The target is a DUF4440 domain-containing protein from Actinomycetes, and the sequence used here may represent one domain of it. The binding site spans several strands, neighboring loops and parts of helices, and it offers both hydrophobic side chains and many arginines.

Target sequence: MVGKDVERVIGNELRLLTPAVRRSAEQVEKLLHPDFVEFGSSGRRWDRRAMVAAIGNELTDSEAPDVAEMRGLSDAVVLVTYLTDRTGRRARRSSLWRKADDGTWLLYFHQGTPLPT

Starting binder, an 85-residue minibinder: SKLTLEEMVEAVFQVQLETGSFEDVANLIEGLPAPPPDKGEGAEEYYEKLEELAKTNPEVKKAFDRAMKAQELAEVLLEAMIANQ

The predicted pose of the binder on its target:
Amino acid sequence: MVGKDVERVIGNELRLLTPAVRRSAEQVEKLLHPDFVEFGSSGRRWDRRAMVAAIGNELTDSEAPDVAEMRGLSDAVVLVTYLTDRTGRRARRSSLWRKADDGTWLLYFHQGTPLPT
Amino acid sequence: SKLTLEEMVEAVFQVQLETGSFEDVANLIEGLPAPPPDKGEGAEEYYEKLEELAKTNPEVKKAFDRAMKAQELAEVLLEAMIANQ
Repeated sequence: MVGKDVERVIGNELRLLTPAVRRSAEQVEKLLHPDFVEFGSSGRRWDRRAMVAAIGNELTDSEAPDVAEMRGLSDAVVLVTYLTDRTGRRARRSSLWRKADDGTWLLYFHQGTPLPT
Repeated sequence: SKLTLEEMVEAVFQVQLETGSFEDVANLIEGLPAPPPDKGEGAEEYYEKLEELAKTNPEVKKAFDRAMKAQELAEVLLEAMIANQ
């Protein structure tokens, strides 16, 4: 995985954490893979359509989180892990990014795991 | 043959469902309002309340611990399967 790909993936993750982006269906759609899935804490699966409709209602950090780890699994697949803290509610997050044929990086999978207090 | 990325994610989801979820926790608590959607305002706050209730109810605590473990296992399993492709 090359340095430009690292910058693109980190930048894309941080954009999805941005309130203005989250409230824009167009911008969110451009960052999500067509087959995107997120596993919710309730045991439910959220697809791309459901995520676009819902992501603007989630609380976001007031500051960008530190990206804890980035593991390039191939030239076309990257795993990003990091911590968020939303007013004392901490979670570990995993995001799986895939490189599309046109060279853009799209979010394929996301999961947030609450951390005990 | 190797698993596709989609097959790996599906396997992770099935492990999470079989191990436990926070919906299972909420179902043990009679008289609470319906939980908010996972993606709605108040979702994290609602599940933090379930954690607090688990401190005094052993069956709620057992289900809560399973749900937390299920999410942790799903994350670890995904990393392991992808790393071995």

Every structure below, and every gain, loss or tie, was estimated by computation rather than measured.

In the starting model, the binder's first helix lay against target F39, Y108 and F109. Its second helix and the following loop met the target loop around S41, its third helix faced target R86 and R89, and its fourth crossed the strands. Each trial made substitutions in the binder and was compared with the incumbent, the best design up to that point.

Trial 1, E44->D, scored far above the starting design. In the third helix, E44 had formed salt bridges with target R86 and R89. Aspartate kept the bridge to R86, rested against R89 and paired with target R93. The binder also repositioned, and its E23 gained a backbone hydrogen bond with target S42. The shorter acid may have allowed a better overall seating while still complementing the arginines. This design became the incumbent.

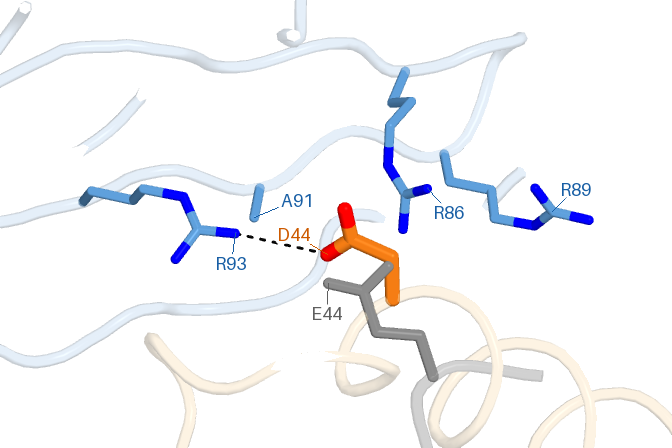
E44->D with target R86, R89 and R93, the old side chain in gray, the new one in orange and target residues in blue. Each close-up shows one of several predicted models, with close polar atoms joined by dashes; only those that persist from model to model count as bonds in the text.

Trial 2, T19->V + E48->D, was strongly disfavored by the calculation. Position 19, in the first helix, had no lasting contact with the target in either form. In the third helix, D48 retained the salt bridge to target R89 but lost the glutamate's packing against it. The binder moved, and its P37 left target M51 and A54. Either substitution could have been responsible.

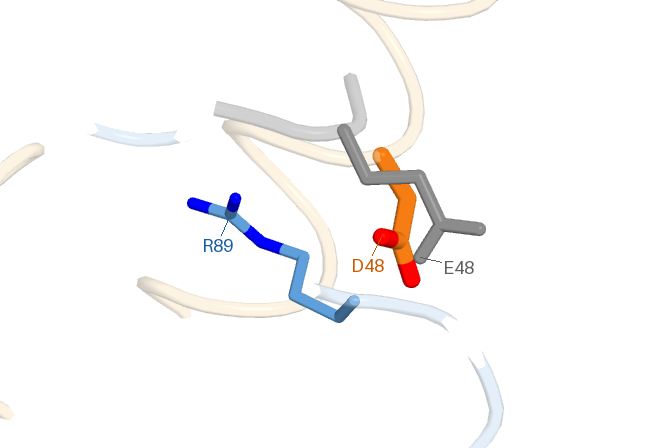
E48->D with target R89.

Trial 3, E75->Q, scored below the incumbent. This fourth-helix residue stayed against target R92 but exchanged its salt bridge for hydrogen bonds to target S94 and T113. Binder Y47 also lost contact with target L115. In this background, the new neutral bonds apparently did not make up for what was lost.

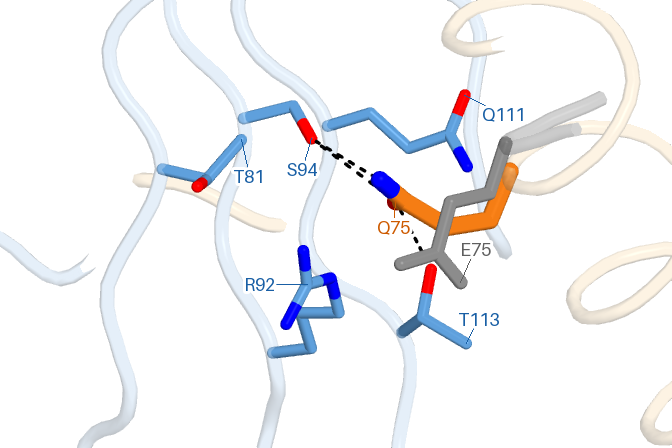
E75->Q with target R92, S94 and T113.

In trial 4, the calculation disfavored E6->K + L17->E, both in the first helix. E6 had been paired with target R98, whereas lysine made only a backbone hydrogen bond to target Y108. Neither residue at 17 engaged the target consistently. The binder settled differently, and its F22 and E23 lost their backbone bonds to target S41 and S42. Charge reversal near an arginine is a plausible cause, although it was not isolated.

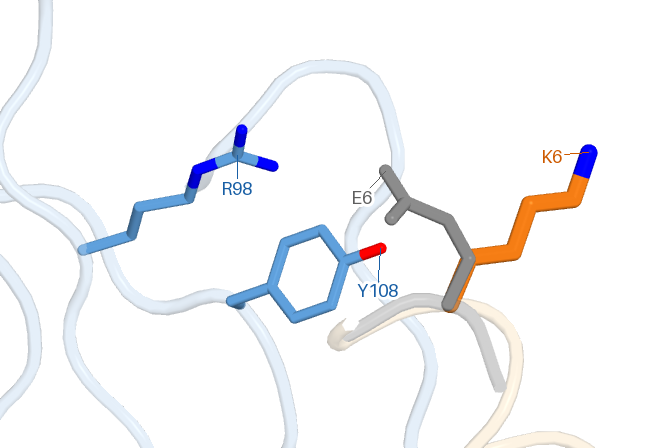
E6->K with target R98 and Y108.

Trial 5, G40->S, also scored below the incumbent. Both glycine and serine at this loop position only grazed target R22, A54 and I55, but the adjacent binder E41 lost its backbone hydrogen bond with target A54. Glycine can adopt backbone angles that are costly for other residues, so serine may have disturbed the loop's shape.

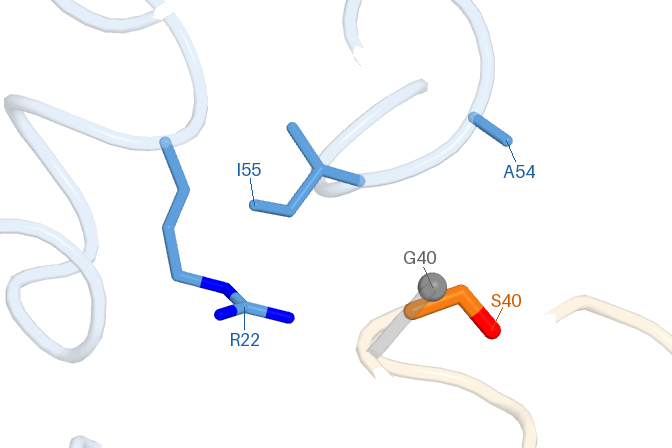
G40->S with target R22, A54 and I55.

Trial 6 combined E10->G + V12->I in the first helix and was disfavored. Isoleucine made firmer contact with target F109 than valine had, while glycine gave up the salt bridge from E10 to target R45. Glycine also tends to destabilize helices. Those costs may have outweighed the added packing, but the two effects could not be separated.

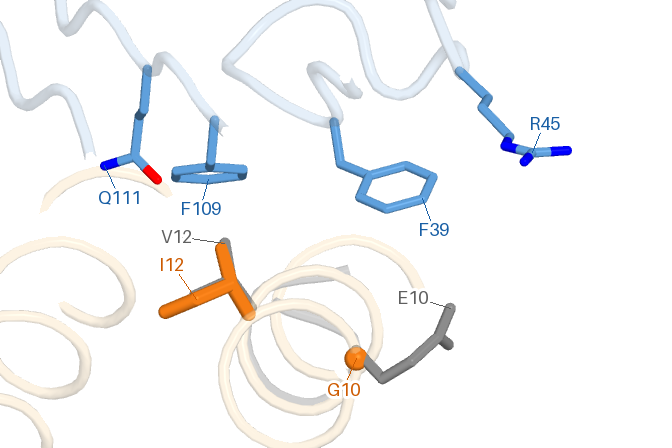
E10->G + V12->I with target F39, R45 and F109.

Trial 7, E75->Q + V76->Q, scored above the incumbent. In the fourth helix, Q75 again gave up the salt bridge while lying against target R92, and it hydrogen-bonded to target T113. Farther along, binder I82 and Q85 gained contact with target L73, as they had in trial 3. Since E75->Q alone had been disfavored, adding V76->Q made the difference, yet neither residue at 76 held a contact with the target. The effect was presumably indirect, perhaps because glutamine suits a helix better than β-branched valine does. Both substitutions were carried forward with D44 as the new incumbent.

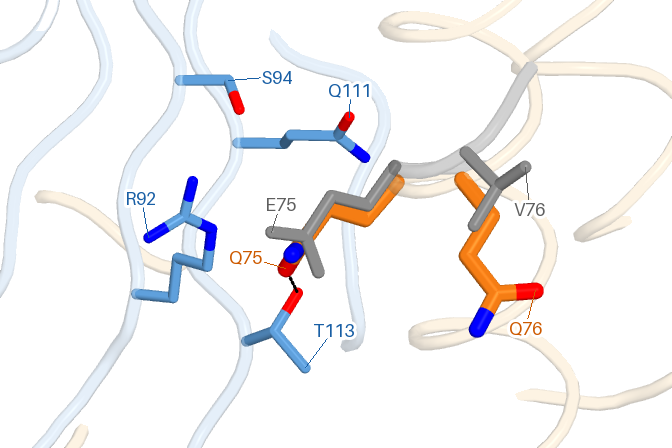
E75->Q + V76->Q with target R92, S94 and T113.

Trial 8, G40->S + E48->D, scored far below this incumbent. Serine pressed against target A54, which glycine had only brushed, and D48 preserved both the packing and the salt bridge with target R89. These contacts do not explain so large a drop, although serine at 40 had already been disfavored on its own.

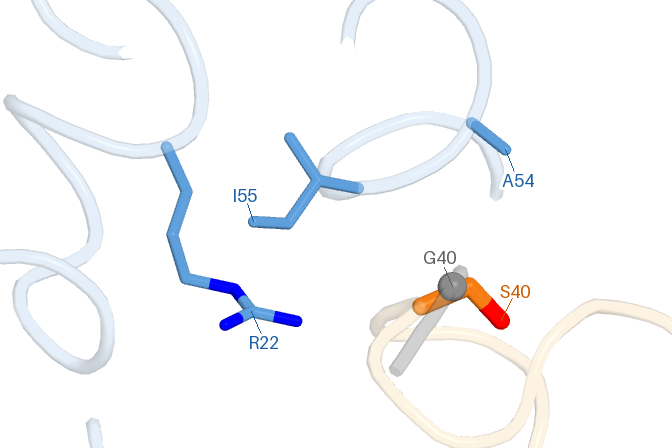
G40->S with target R22, A54 and I55.

The calculation strongly disfavored trial 9, E23->W. From the second helix, E23 had lain along target R44, formed a salt bridge with it and shared a backbone hydrogen bond with target S42. Tryptophan kept only a glancing contact with S42, and binder P37 lost its hold on target M51. A bulky neutral ring was apparently a poor replacement for an acid at this polar edge.

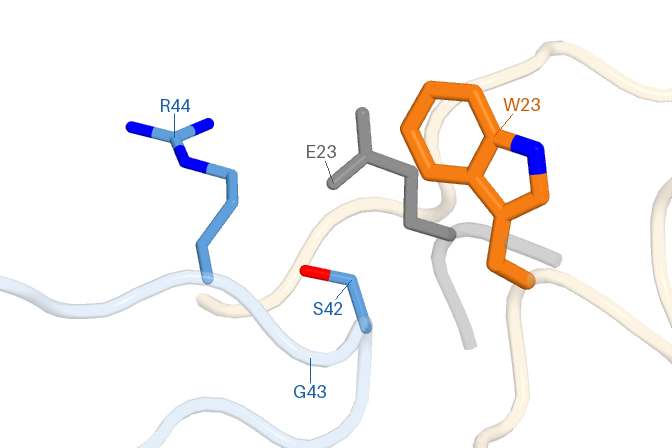
E23->W with target S42, G43 and R44.

Trial 10, G40->S + E79->L, scored below the incumbent. The loop serine remained at the fringe of the interface. In the fourth helix, leucine lost the salt bridge from E79 to target R92 and only skimmed target L79, T81 and S94, while binder Q75 came away from R92. Leucine thus found little to pack against, but G40->S could itself account for the decline.

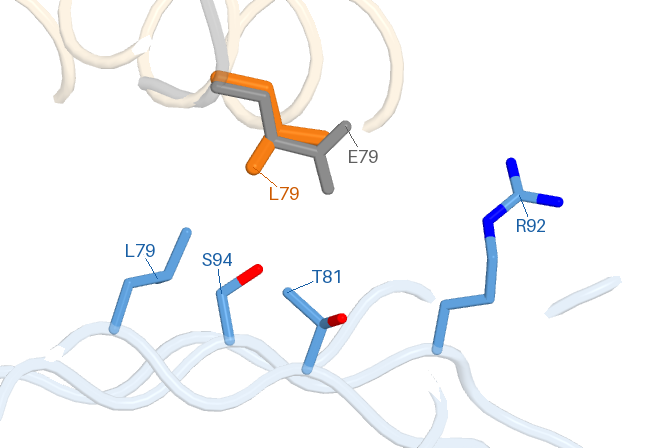
E79->L with target L79, T81, R92 and S94.

Trial 11, I82->Q, was heavily disfavored. Near the end of the fourth helix, isoleucine had nestled against target R71, L73, L79 and L96. With glutamine, the binder could not be placed reliably, so no new contacts can be described. A polar amide gains little among leucines and is costly to bury, which suggests that I82 served as a hydrophobic anchor.

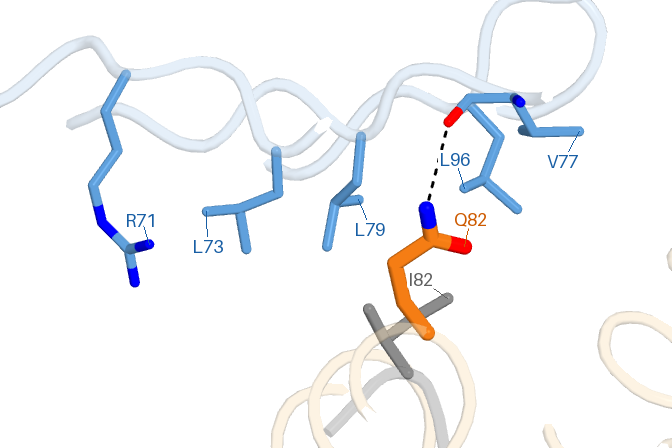
I82->Q with target R71, L73, L79 and L96.

In trial 12, K39->G + E48->D scored below the incumbent. The loop residue K39 had run past target L16, M51, I55, L107 and H110 and formed a salt bridge with target E13, despite the nearby positive charge of target R22. Glycine kept only the backbone hydrogen bonds to target R22 and E38. D48 maintained the contacts with target R89. Losing the lysine side chain is the more evident explanation, though the aspartate may have contributed.

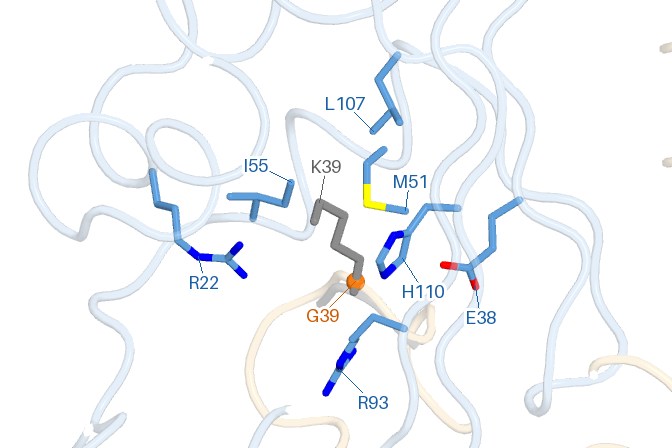
K39->G with target R22, E38, M51, I55, L107 and H110.

Trial 13, F13->S, scored far below the incumbent. In the first helix, F13 had rested on target F39. Serine still touched that ring, but binder V9 lost contact with it, and binder F22 switched its backbone hydrogen bond from target S41 to S42. The large aromatic side chain probably supplied nonpolar surface and helped position the neighboring parts of the binder.

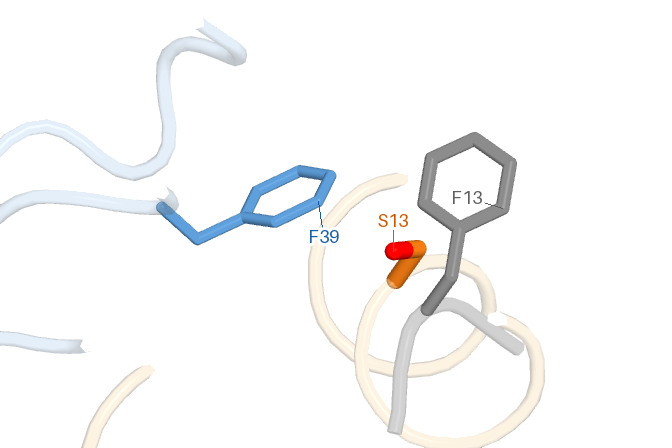
F13->S with target F39.

Trial 14, P37->G, was strongly disfavored as well. The proline ring had fitted against target W46, M51 and A54, whereas glycine made only faint contact with target W46 and E58. Binder K39 lost contact with target L107, and binder E23 lost its salt bridge to target R44. Proline likely provided both hydrophobic packing and stiffness to the loop.

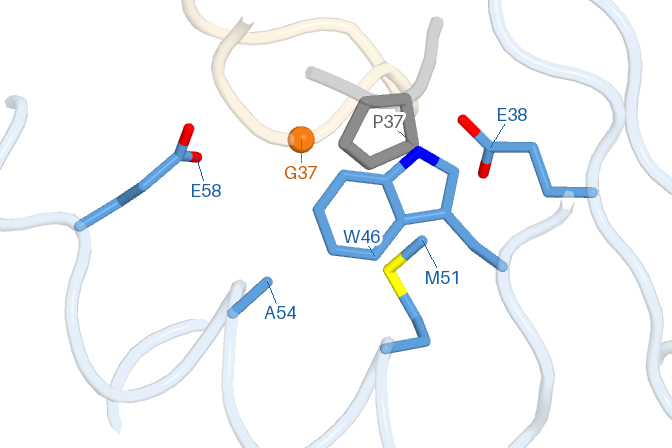
P37->G with target W46, M51, A54 and E58.

Trial 15, E41->H, scored about level with the incumbent, which was retained. This loop glutamate had made backbone hydrogen bonds with target A54 and I55 and touched target G56 and E58. Histidine kept the bond to A54 and added one to E58, while binder E79 lost its salt bridge to target R92. Gains and losses may have offset each other, and a negative charge at 41 appeared dispensable.

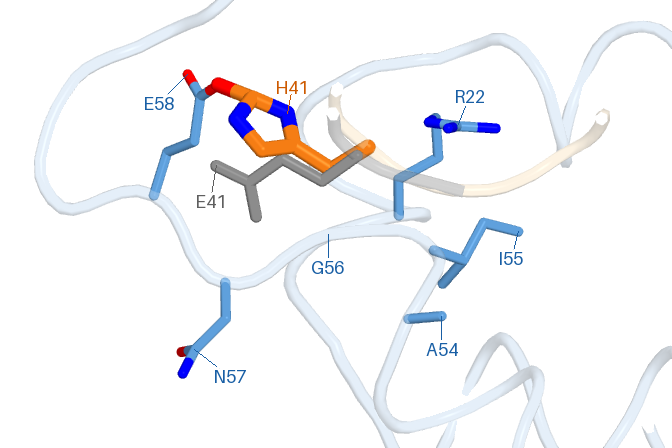
E41->H with target A54, I55, G56 and E58.

Trial 16, G42->A + E79->D, scored far below the incumbent. Both positions kept their interactions, a backbone hydrogen bond from the loop to target E58 and a salt bridge from the fourth helix to target R92. However, binder K39 lost contact with target I55 and L107, and binder E41 lost its backbone bond with target A54. Alanine may have distorted the loop, but neither substitution was tried alone.

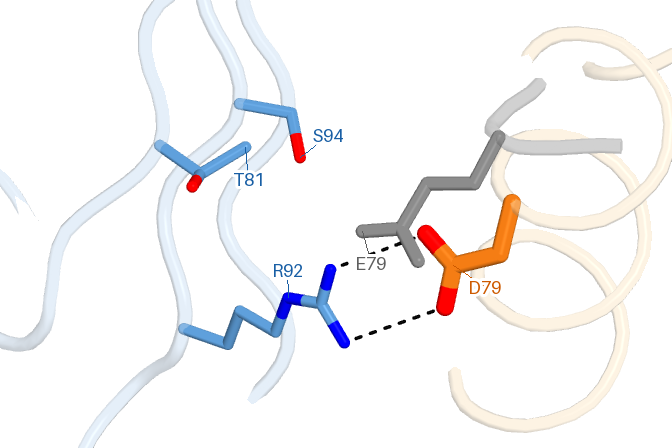
E79->D with target T81, R92 and S94.

The calculation strongly disfavored E6->K + K39->G in trial 17. In this incumbent, first-helix position 6 only brushed target Y108, and lysine did the same. G39 again kept its backbone bonds but gave up the salt bridge to target E13 and the surrounding packing. This supported a role for the K39 side chain, although the contacts do not show why the drop exceeded that in trial 12.

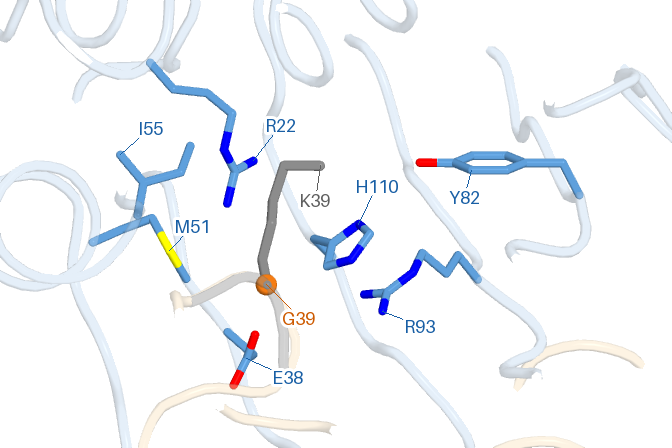
K39->G with target R22, E38, M51, I55 and H110.

Trial 18, D38->T, scored far below the incumbent. The loop aspartate had hydrogen-bonded to the side chain and backbone of target S41 and to the backbone of target G112, while sitting close to the like-charged target E38. Threonine removed that repulsion, bonded to E38 and kept the link to G112, but lost the bonds to S41. The carboxylate's fit to the target loop seems to have mattered more than the unfavorable charge nearby.

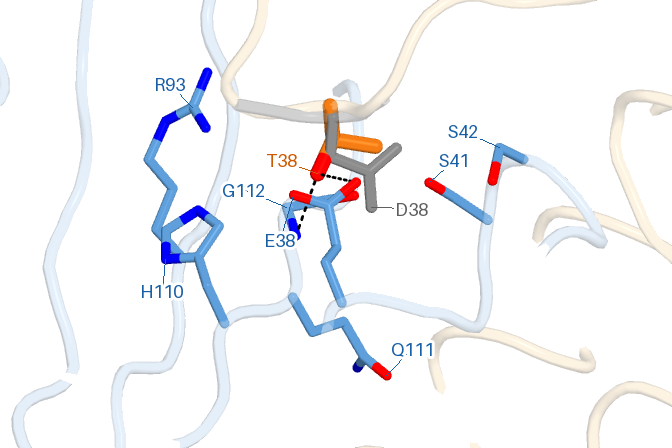
D38->T with target E38, S41, R93 and G112.

Trial 19, P36->R + E41->K, was heavily disfavored. In the loop, P36 had lightly touched target S42 and W46, and E41 had made backbone bonds with target A54 and I55. The variant gave no dependable binding geometry. Removing a proline may have loosened the loop, and added positive charge may have suited this arginine-rich site poorly, but the cause remained unresolved.

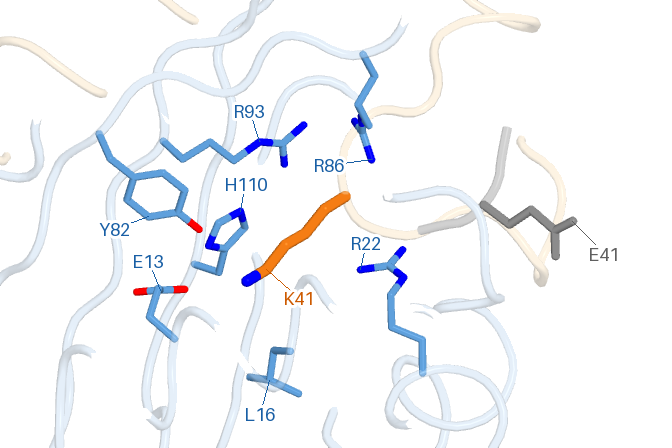
E41->K, with the variant laid onto the earlier design's pose, shown with target E13, L16, R22 and H110.

The best design overall was that of trial 7, carrying E44->D + E75->Q + V76->Q. It scored far above the starting design, and its interface was predicted with confidence.

Final binder sequence: SKLTLEEMVEAVFQVQLETGSFEDVANLIEGLPAPPPDKGEGADEYYEKLEELAKTNPEVKKAFDRAMKAQELAQQLLEAMIANQ

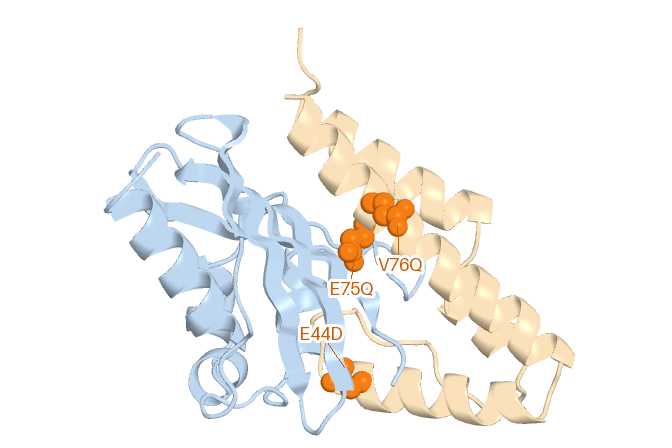
The whole final complex, with the target in pale blue, the binder in pale orange and the side chains that differ from the start as orange spheres.

For this target, the predictions favored two nonpolar anchors on the binder's helices: an aromatic residue at 13 against target F39, and an aliphatic one at 82 among target L73, L79 and L96. They also favored a precisely shaped loop, with proline at 37 against target W46 and M51, aspartate at 38 bonding to target S41, and glycine at 40. Lysine at 39, reaching toward target E13, and glycine at 42 were supported only by paired substitutions.

Facing the target's arginines, the predictions favored acids of suitable length: glutamate at binder position 23 for target R44, and aspartate at 44 near target R86 and R89. Glutamates at 48 and 79 were best left in place, though never changed alone. Glutamine at 75 was favored only together with glutamine at 76, and position 41 tolerated histidine. The changes to avoid, by these calculations, were polar residues at the nonpolar anchors, a bulky aromatic at 23, and substitutions likely to alter the loop's shape or break its hydrogen bonds to the target.